# A nanobody against a DUF6922 domain-containing protein

The surface in question is a stretch of helices and adjoining loops on a DUF6922 domain-containing protein from the Microgenomates group, where leucines and aromatic rings lie among lysines and arginines. All structures and binding outcomes here come from prediction, with nothing measured at the bench.

Target sequence: MRSSQNKIPPFLQGVLWSTKIENLDPRDDKIYIINQVLSYGSLSMIKWLFQTYPKETICDVFLHHPIKDYFPSRFNLVKNYLLKLENRNLDPKSYVKNIPRNFR

Starting nanobody: EVQLVESGGGLVQPGGSLRLSCAASGFTSSNDELSWVRQAPGKGLEWVSYITDGGGTTNYADSVKGRFTISRDNSKNTLYLQMNSLRAEDTASYYCARIFEDGSYRIVWGQGTLVTVSS

Co-folded model of the target and the binder:
């Protein structure tokens, strides 16, 4: 990972709210960064994420370090479209925030 | 250089219809999917629908199923979204998107087209 030339862009601060972005390292903080961008990120932030990390790394974080912060439509976007895990049986309760009764 | 350009947005009354178009250029072949995503003002990004490059498989978010129809015209390299029975909650910027797996994993989005559903 190149140091100063791979700094986290300032526009990500809006979804990386636990600390100032100058205190984050893309390598050391990848689980936090990936989870926040997948669950809350804008289109530009998602584009940056896939330019910064290999798809395999993003997929590993999504599968093995989930957070329970997704809206149902965002979970479907990430799982089925961005990561192409449509054939994988994942429990939405590990990902989706406050699952409504009628979203099945 | 891949480009996606959305059009067809505008102001429409509830219960109305709109047809969005996405002109695609700058790519030759792929097994990639084409998709519509949307972002309502002050809300997060929401996946709407996708279609395979052969047109054989379509999928829709539950929130639009039965009201929206995705289609493509490969002779014109254009993706469409027919939106019927529009509701206020469909108000959003609509983006078409494509993922490339041709050496690296790249995501390309258009600039978006605004749909406002309001009386």
């Amino acid at each position: 990972m190149r140091s100063s030339q791979n700094k986290i862009p300032p526009f990500l601060q809006g979804v990386l709210w636990s600390t100032k972005i100058e205190n984050l390292d893309p390598r050391d903080d990848k689980i936090y960064i990936i989870n926040q961008v997948l669950s809350y990120g804008s289109l530009s932030m998602i584009k940056w994420l896939f330019q910064t990390y290999p798809k395999e790394t993003i997929c590993d974080v999504f599968l093995h370090h989930p957070i329970k912060d997704y809206f149902p439509s965002r979970f479907n976007l990430v799982k089925n479209y961005l990561l192409k895990l449509e054939n994988r049986n994942l429990d939405p309760k590990s990902y989706v925030k406050n699952i409504p009764r009628n979203f099945r | 250089e891949v480009q996606l350009v959305e059009s067809g947005g505008g102001l429409v009354q509830p219960g109305g219809s709109l047809r969005l178009s996405c002109a695609a250029s700058g790519f030759t072949s792929s097994n990639d999917e084409l998709s519509w995503v949307r972002q309502a003002p002050g809300k997060g990004l929401e996946w709407v629908s996708y279609i395979t490059d052969g047109g054989g498989t379509t999928n829709y978010a539950d929130s639009v199923k039965g009201r929206f129809t995705i289609s493509r015209d490969n002779s014109k390299n254009t993706l469409y979204l027919q939106m019927n029975s529009l509701r206020a909650e469909d108000t959003a910027s609509y983006y078409c998107a494509r993922i490339f797996e041709d050496g690296s994993y790249r995501i390309v989005w258009g600039q978006g087209t605004l749909v406002t559903v309001s009386s």

Numbering runs sequentially along each chain, not by an antibody scheme. Swaps are always in the binder, and each round is compared with the baseline, the best design so far. The starting nanobody has no reliably predicted position on the target.

## CDR1 and CDR3

Round 1 puts valine in place of Ile107 in CDR3, and the design ranks worse. The side chain loses a methyl group, but neither version docks reliably, so no contact explains the drop.

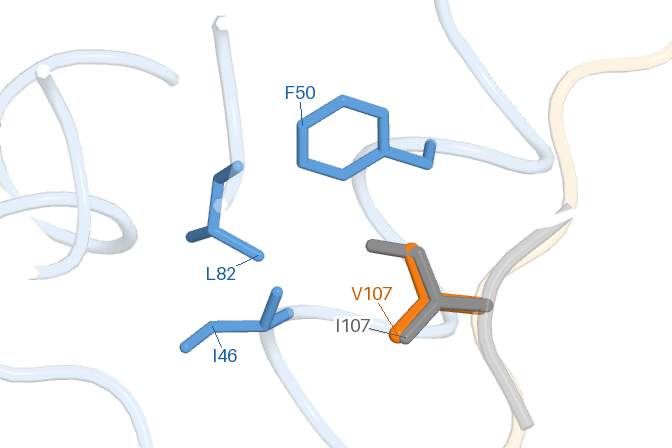
Valine in place of Ile107 near target Ile46, Phe50 and Leu82, with the old side chain gray, the new one orange and target residues blue. Here and below, any dashes link polar atoms that lie close in one sampled model; only those that persist from model to model count as bonds in the text.

In round 2, aspartate in place of Ser35 in CDR1 is disfavored by the calculation. It adds a negative charge, with no settled interface to show how that matters.

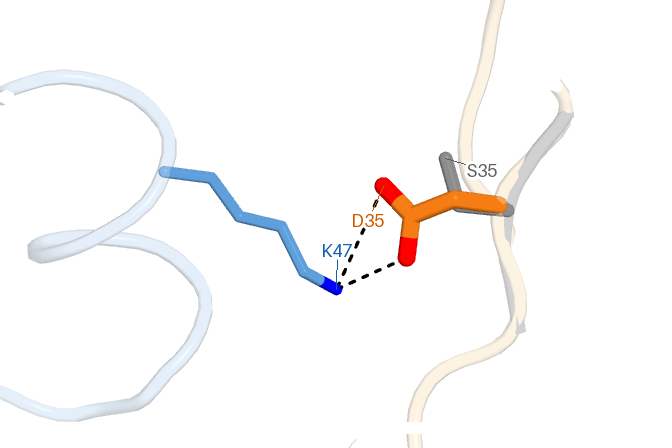
Aspartate in place of Ser35 near target Lys47, with the old binder laid onto the new pose.

Round 3 combines serine in place of Ala97, tryptophan in place of Ile99 and phenylalanine in place of Tyr105, giving a poorer predicted binder. Placement stays uncertain, and the three effects cannot be separated.

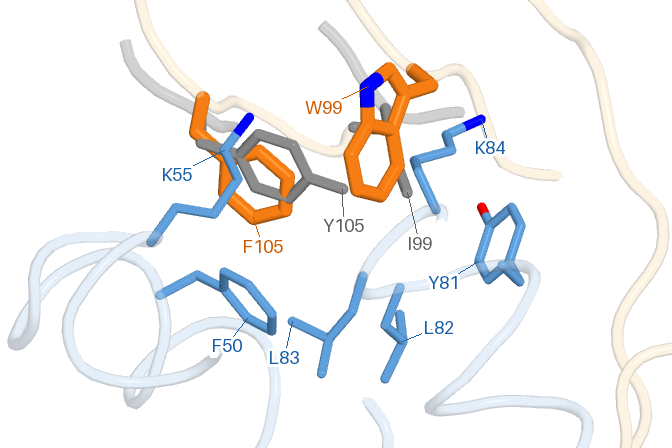
Phenylalanine in place of Tyr105 and tryptophan in place of Ile99, with target Phe50, Lys55 and Tyr81 to Lys84.

Round 4, with phenylalanine in place of Ala97 and glutamine in place of Glu101, ranks about level. Adding a ring while removing a charge leaves the docking unresolved.

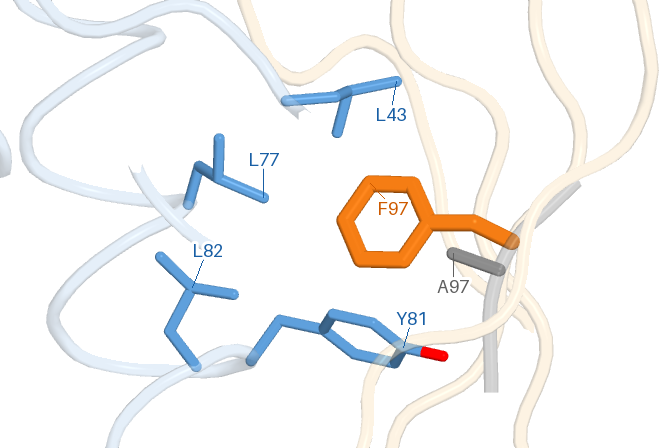
Phenylalanine in place of Ala97, with target Leu43, Leu77, Tyr81 and Leu82.

Round 5 brings valine in place of Ser35, histidine in place of Arg98 and asparagine in place of Tyr105. The set is expected to reduce affinity, though there are no dependable contacts to say why.

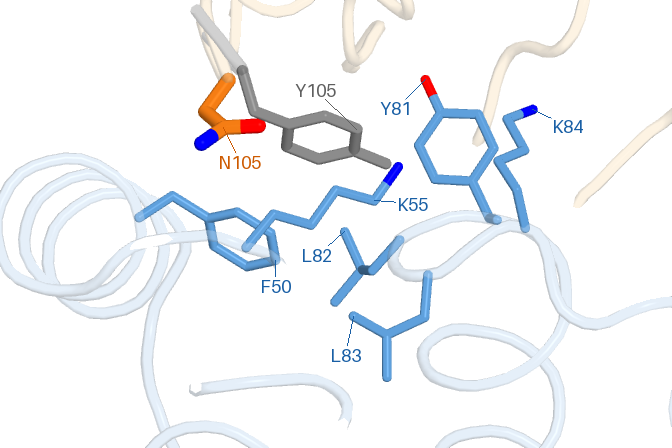
Asparagine in place of Tyr105, with target Phe50, Lys55 and Tyr81 to Lys84.

In round 6, asparagine in place of Asp32 leaves predicted binding essentially unchanged. The amide keeps the shape and drops the charge, and the binder still has no clear site.

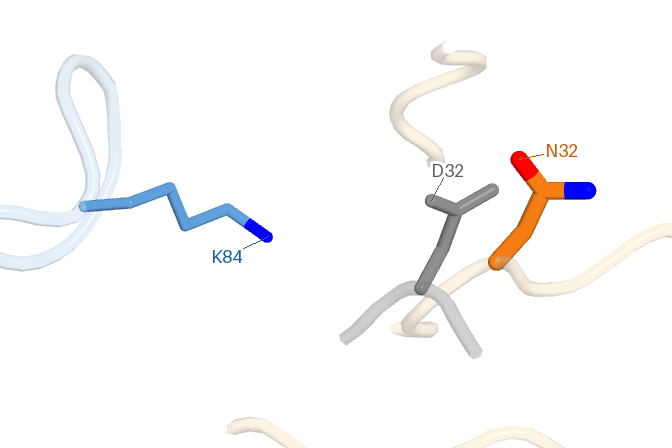
Asparagine in place of Asp32, with target Lys84.

With tyrosine in place of Ser35 and tryptophan in place of Glu101, round 7 is predicted to bind more weakly. These two large rings are not enough to anchor the nanobody.

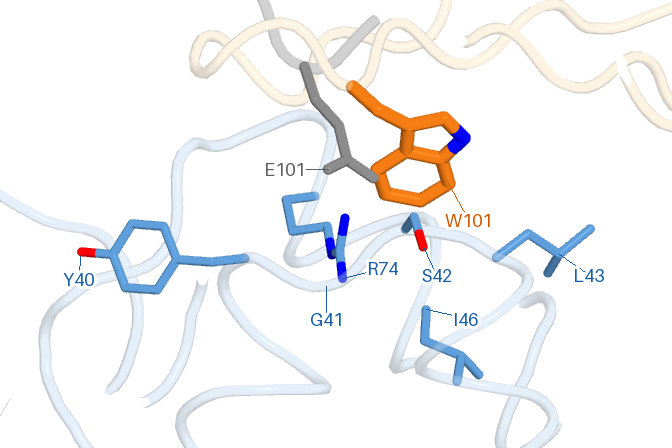
Tryptophan in place of Glu101 near target Tyr40, Leu43, Ile46 and Arg74, with the old binder laid onto the new pose.

Round 8 has serine in place of Asp32 and ranks about the same. As with asparagine, losing this charge settles nothing, and the starting sequence remains the baseline.

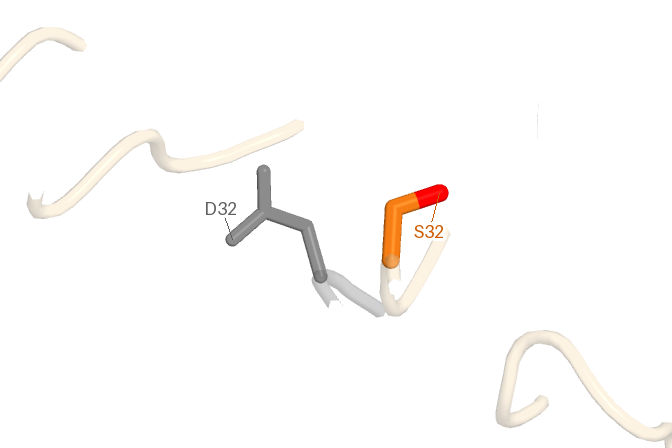
Serine in place of Asp32, with the old binder laid onto the new pose and no target residue close enough to draw.

Round 9 pairs tyrosine in place of Glu33 with aspartate in place of Glu101, and is favored by the calculation. A defined complex now appears. Tyr33 rests against the target's Tyr81 and Lys84 and hydrogen-bonds to its Glu86, while Asp101 makes no lasting contact. A ring with a hydroxyl plausibly suits this spot better than a glutamate, which target Glu86 could repel, but neither swap is tested alone. Both enter the baseline.

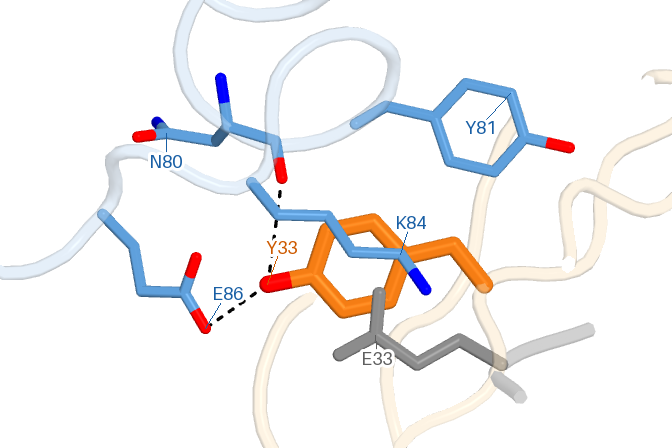
Tyrosine in place of Glu33, with target Asn80, Tyr81, Lys84 and Glu86.

## CDR3 and the target surface around Phe50

Round 10, with histidine in place of Ile99 and proline in place of Tyr105, ranks far worse. In the baseline, Ile99 lies against target Tyr81 and Leu82. Tyr105 covers target Phe50 and Lys55 and hydrogen-bonds to the backbone of Leu82. The variant no longer docks reliably. Histidine is more polar than isoleucine, and proline has neither tyrosine's reach nor its hydroxyl, so either could be responsible.

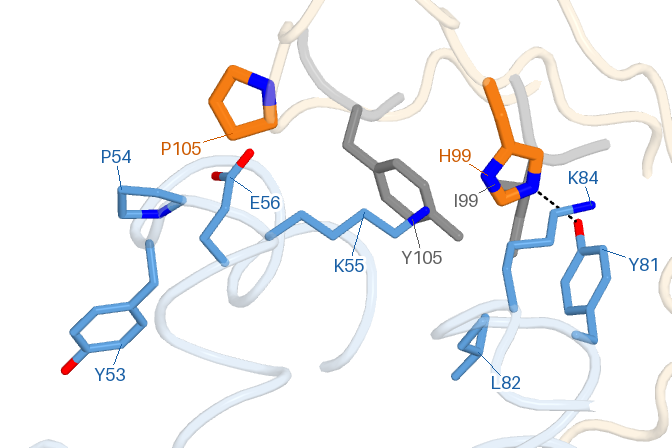
Proline in place of Tyr105 and histidine in place of Ile99, with target Tyr53 to Glu56, Tyr81, Leu82 and Lys84.

Round 11 puts isoleucine in place of Leu34, arginine in place of Tyr105 and leucine in place of Ile107, and is a much poorer predicted binder. Leu34 only grazed target Tyr81, whereas Ile107 sat against target Ile46 and Phe50. The defined pose is lost again. Trading the Tyr105 ring for a positive charge beside target Lys55 is a likely cause, though the other swaps may contribute.

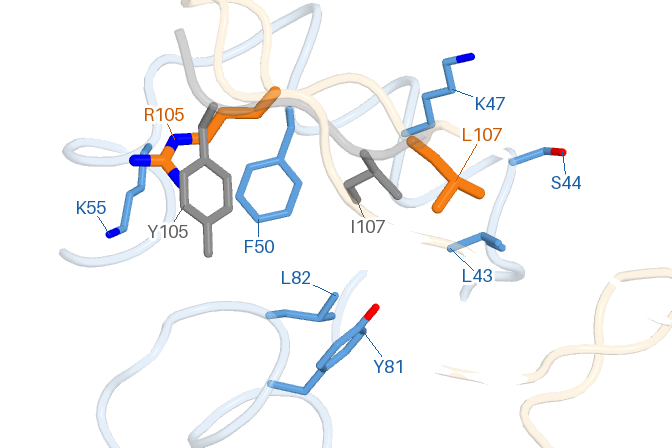
Arginine in place of Tyr105 and leucine in place of Ile107 near target Leu43, Lys47, Phe50, Lys55 and Leu82, with the variant laid onto the earlier pose.

In round 12, tyrosine in place of Ser104 is expected to enhance affinity greatly. The serine had no persistent partner, while the ring reaches the target's Gln51, Tyr53 and Pro54. Aromatic rings fit well against proline and other rings, which probably accounts for much of the gain.

The pose also shifts. The binder's Asn31 backbone hydrogen-bonds to target Lys84, and Tyr33 now presses against target Glu86. As possible costs, binder Asp53 nears the like charge of Glu86, and binder Val37 leaves target Leu43. Tyr104 joins the baseline.

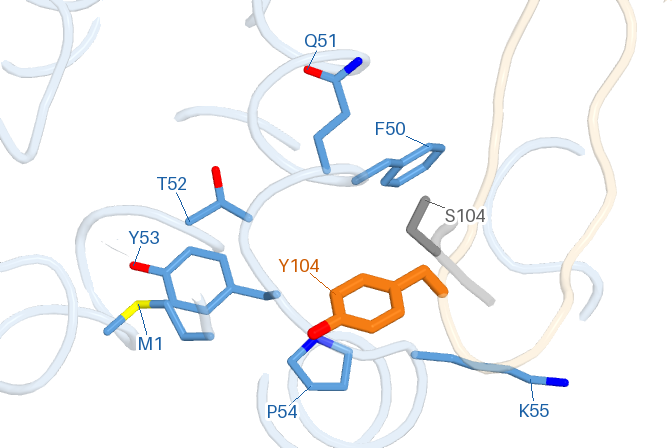
Tyrosine in place of Ser104 near target Met1 and Phe50 to Lys55, with the old binder laid onto the new pose.

## The interface at the target's Tyr81 and Lys55

Round 13 combines tyrosine in place of Ile99, proline in place of Gly103 and glutamine in place of Arg106, and is strongly disfavored by the calculation. Ile99 had nestled among target Phe50, Tyr81, Leu82 and Lys84. Gly103 shared a backbone hydrogen bond with target Lys55, and Arg106 just brushed target Phe50. With no reliable pose left, the contacts cannot single out a cause.

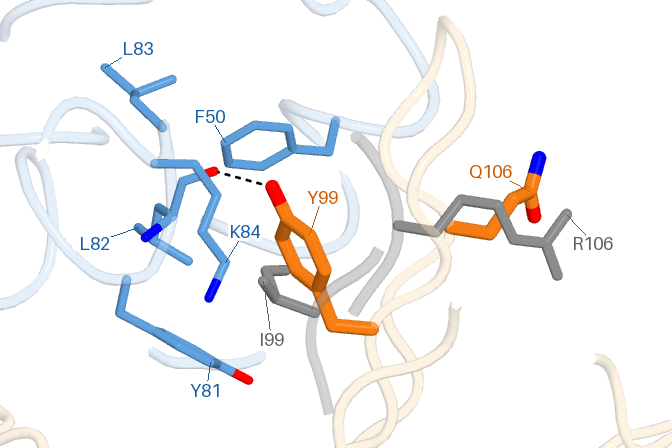
Tyrosine in place of Ile99 and glutamine in place of Arg106, with target Phe50 and Tyr81 to Lys84.

Round 14 has methionine in place of Ser35, tyrosine in place of Ile99 and glutamine in place of Arg106, and is predicted to bind more tightly. Locally, contact thins. Met35 gives up serine's hydrogen bond to target Tyr81 and only skims that ring and Leu82. Of isoleucine's target partners, Tyr99 keeps just Lys84, and Gln106 lightly touches target Arg2.

The benefit may come from a shifted pose that engages the framework. Binder Glu1 forms a salt bridge with target Lys47, Val37 meets target Leu77, and the Leu45 backbone hydrogen-bonds to target Ser73. Meanwhile binder Asn31 loses its bond to target Lys84, and Tyr33 loses its packing on Tyr81 and its bond to Glu86. All three swaps carry forward. Two also appear in round 13, so their value evidently depends on the accompanying swap.

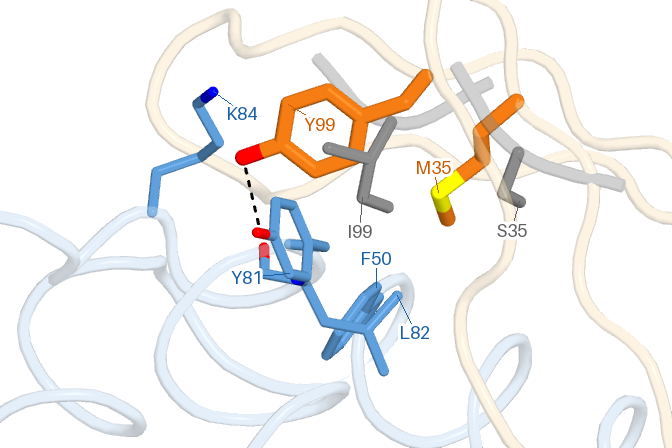
Tyrosine in place of Ile99 and methionine in place of Ser35, with target Phe50, Tyr81, Leu82 and Lys84.

Round 15, with glycine in place of Asp102 and proline in place of Gly103, ranks worse. Asp102 had no stable contact, yet Gly102 gains a backbone hydrogen bond to target Lys55, and Pro103 keeps the existing one. Binder Asp32 adds a salt bridge to target Lys84, and Met35 settles against target Tyr81. However, the framework links from Glu1 to target Lys47 and from Leu45 to target Ser73 disappear, as does Asp101's packing on Lys55. Altered loop flexibility may cost more elsewhere than it gains locally.

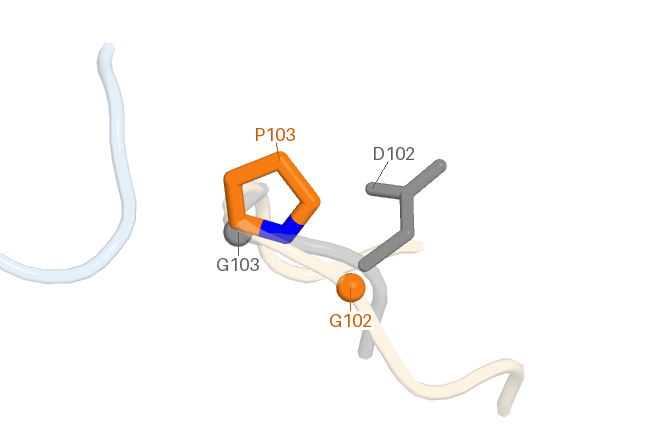
Proline in place of Gly103 and glycine in place of Asp102, with no target residue close enough to draw.

Round 16 puts valine in place of Tyr50, valine in place of Tyr104 and isoleucine in place of Tyr105, and is expected to reduce affinity. Val50, in CDR2, still meets target Tyr81. Val104 loses the ring's contacts with target Arg2, Gln51, Tyr53 and Pro54, including a hydrogen bond to the Arg2 backbone. Ile105 retains target Phe50 and Lys55 but gives up Ile58, Cys59 and Leu83, along with the bond to the Leu83 backbone.

The pose moves, bringing binder Val37 and Leu45 toward target Leu43 and Tyr33 back to target Tyr81, while the framework contacts gained in round 14 vanish. Short aliphatic side chains probably cannot replace the reach and hydroxyls of the two CDR3 tyrosines.

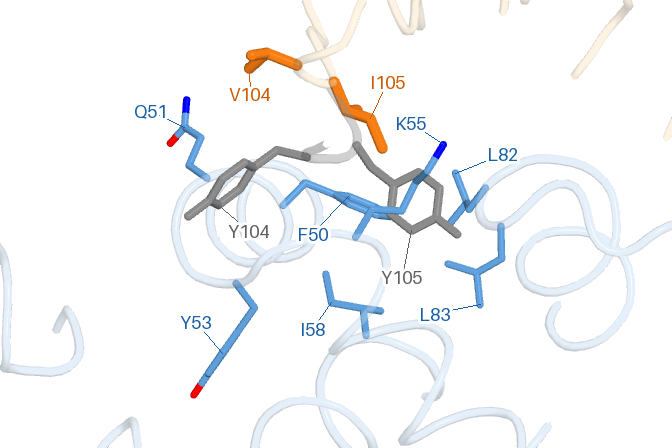
Isoleucine in place of Tyr105 and valine in place of Tyr104, with target Phe50, Gln51, Tyr53, Lys55, Ile58, Leu82 and Leu83.

## The whole interface

The best design is that of round 14, which ranks far better than the start and has a confidently predicted interface. It carries Tyr33, Met35, Tyr99, Asp101, Tyr104 and Gln106.

Final nanobody: EVQLVESGGGLVQPGGSLRLSCAASGFTSSNDYLMWVRQAPGKGLEWVSYITDGGGTTNYADSVKGRFTISRDNSKNTLYLQMNSLRAEDTASYYCARYFDDGYYQIVWGQGTLVTVSS

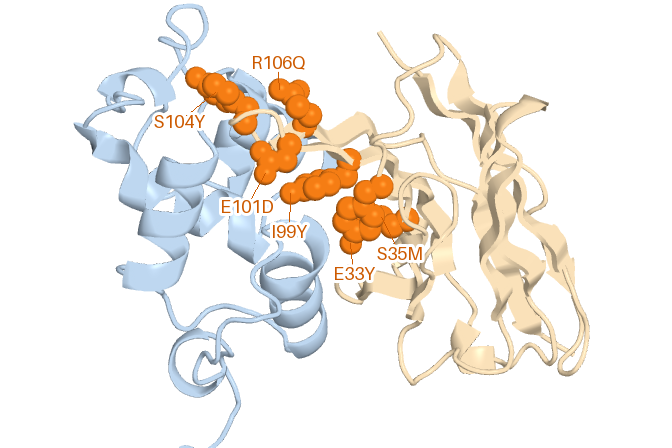
The final complex, with the target pale blue, the binder pale orange and side chains that differ from the start as orange spheres.

The predictions favor tyrosines at binder positions 104 and 105, each pairing ring contacts with a hydrogen bond to the target backbone. Tyr104, the only gain isolated by a single swap, covers target Gln51, Tyr53 and Pro54. Tyr105 lies among target Phe50, Lys55, Ile58, Cys59 and Leu83, and Ile107 adds hydrophobic contact with Phe50 and Lys47.

The favored pose also uses the binder's framework, with Val37, Leu45, Trp47, Tyr95 and Trp109 covering the hydrophobic patch of target Leu43, Leu77, Tyr81 and Leu82. Target lysines pair with acids or rings: Lys47 with binder Glu1, Lys55 with Asp101, and Lys84 with Tyr33 and Tyr99.

The calculation argues against shrinking the side chain at 104, replacing Tyr105 or Ile107, or putting proline at 103. Every such variant ranks worse, although most carry other swaps that may share the blame.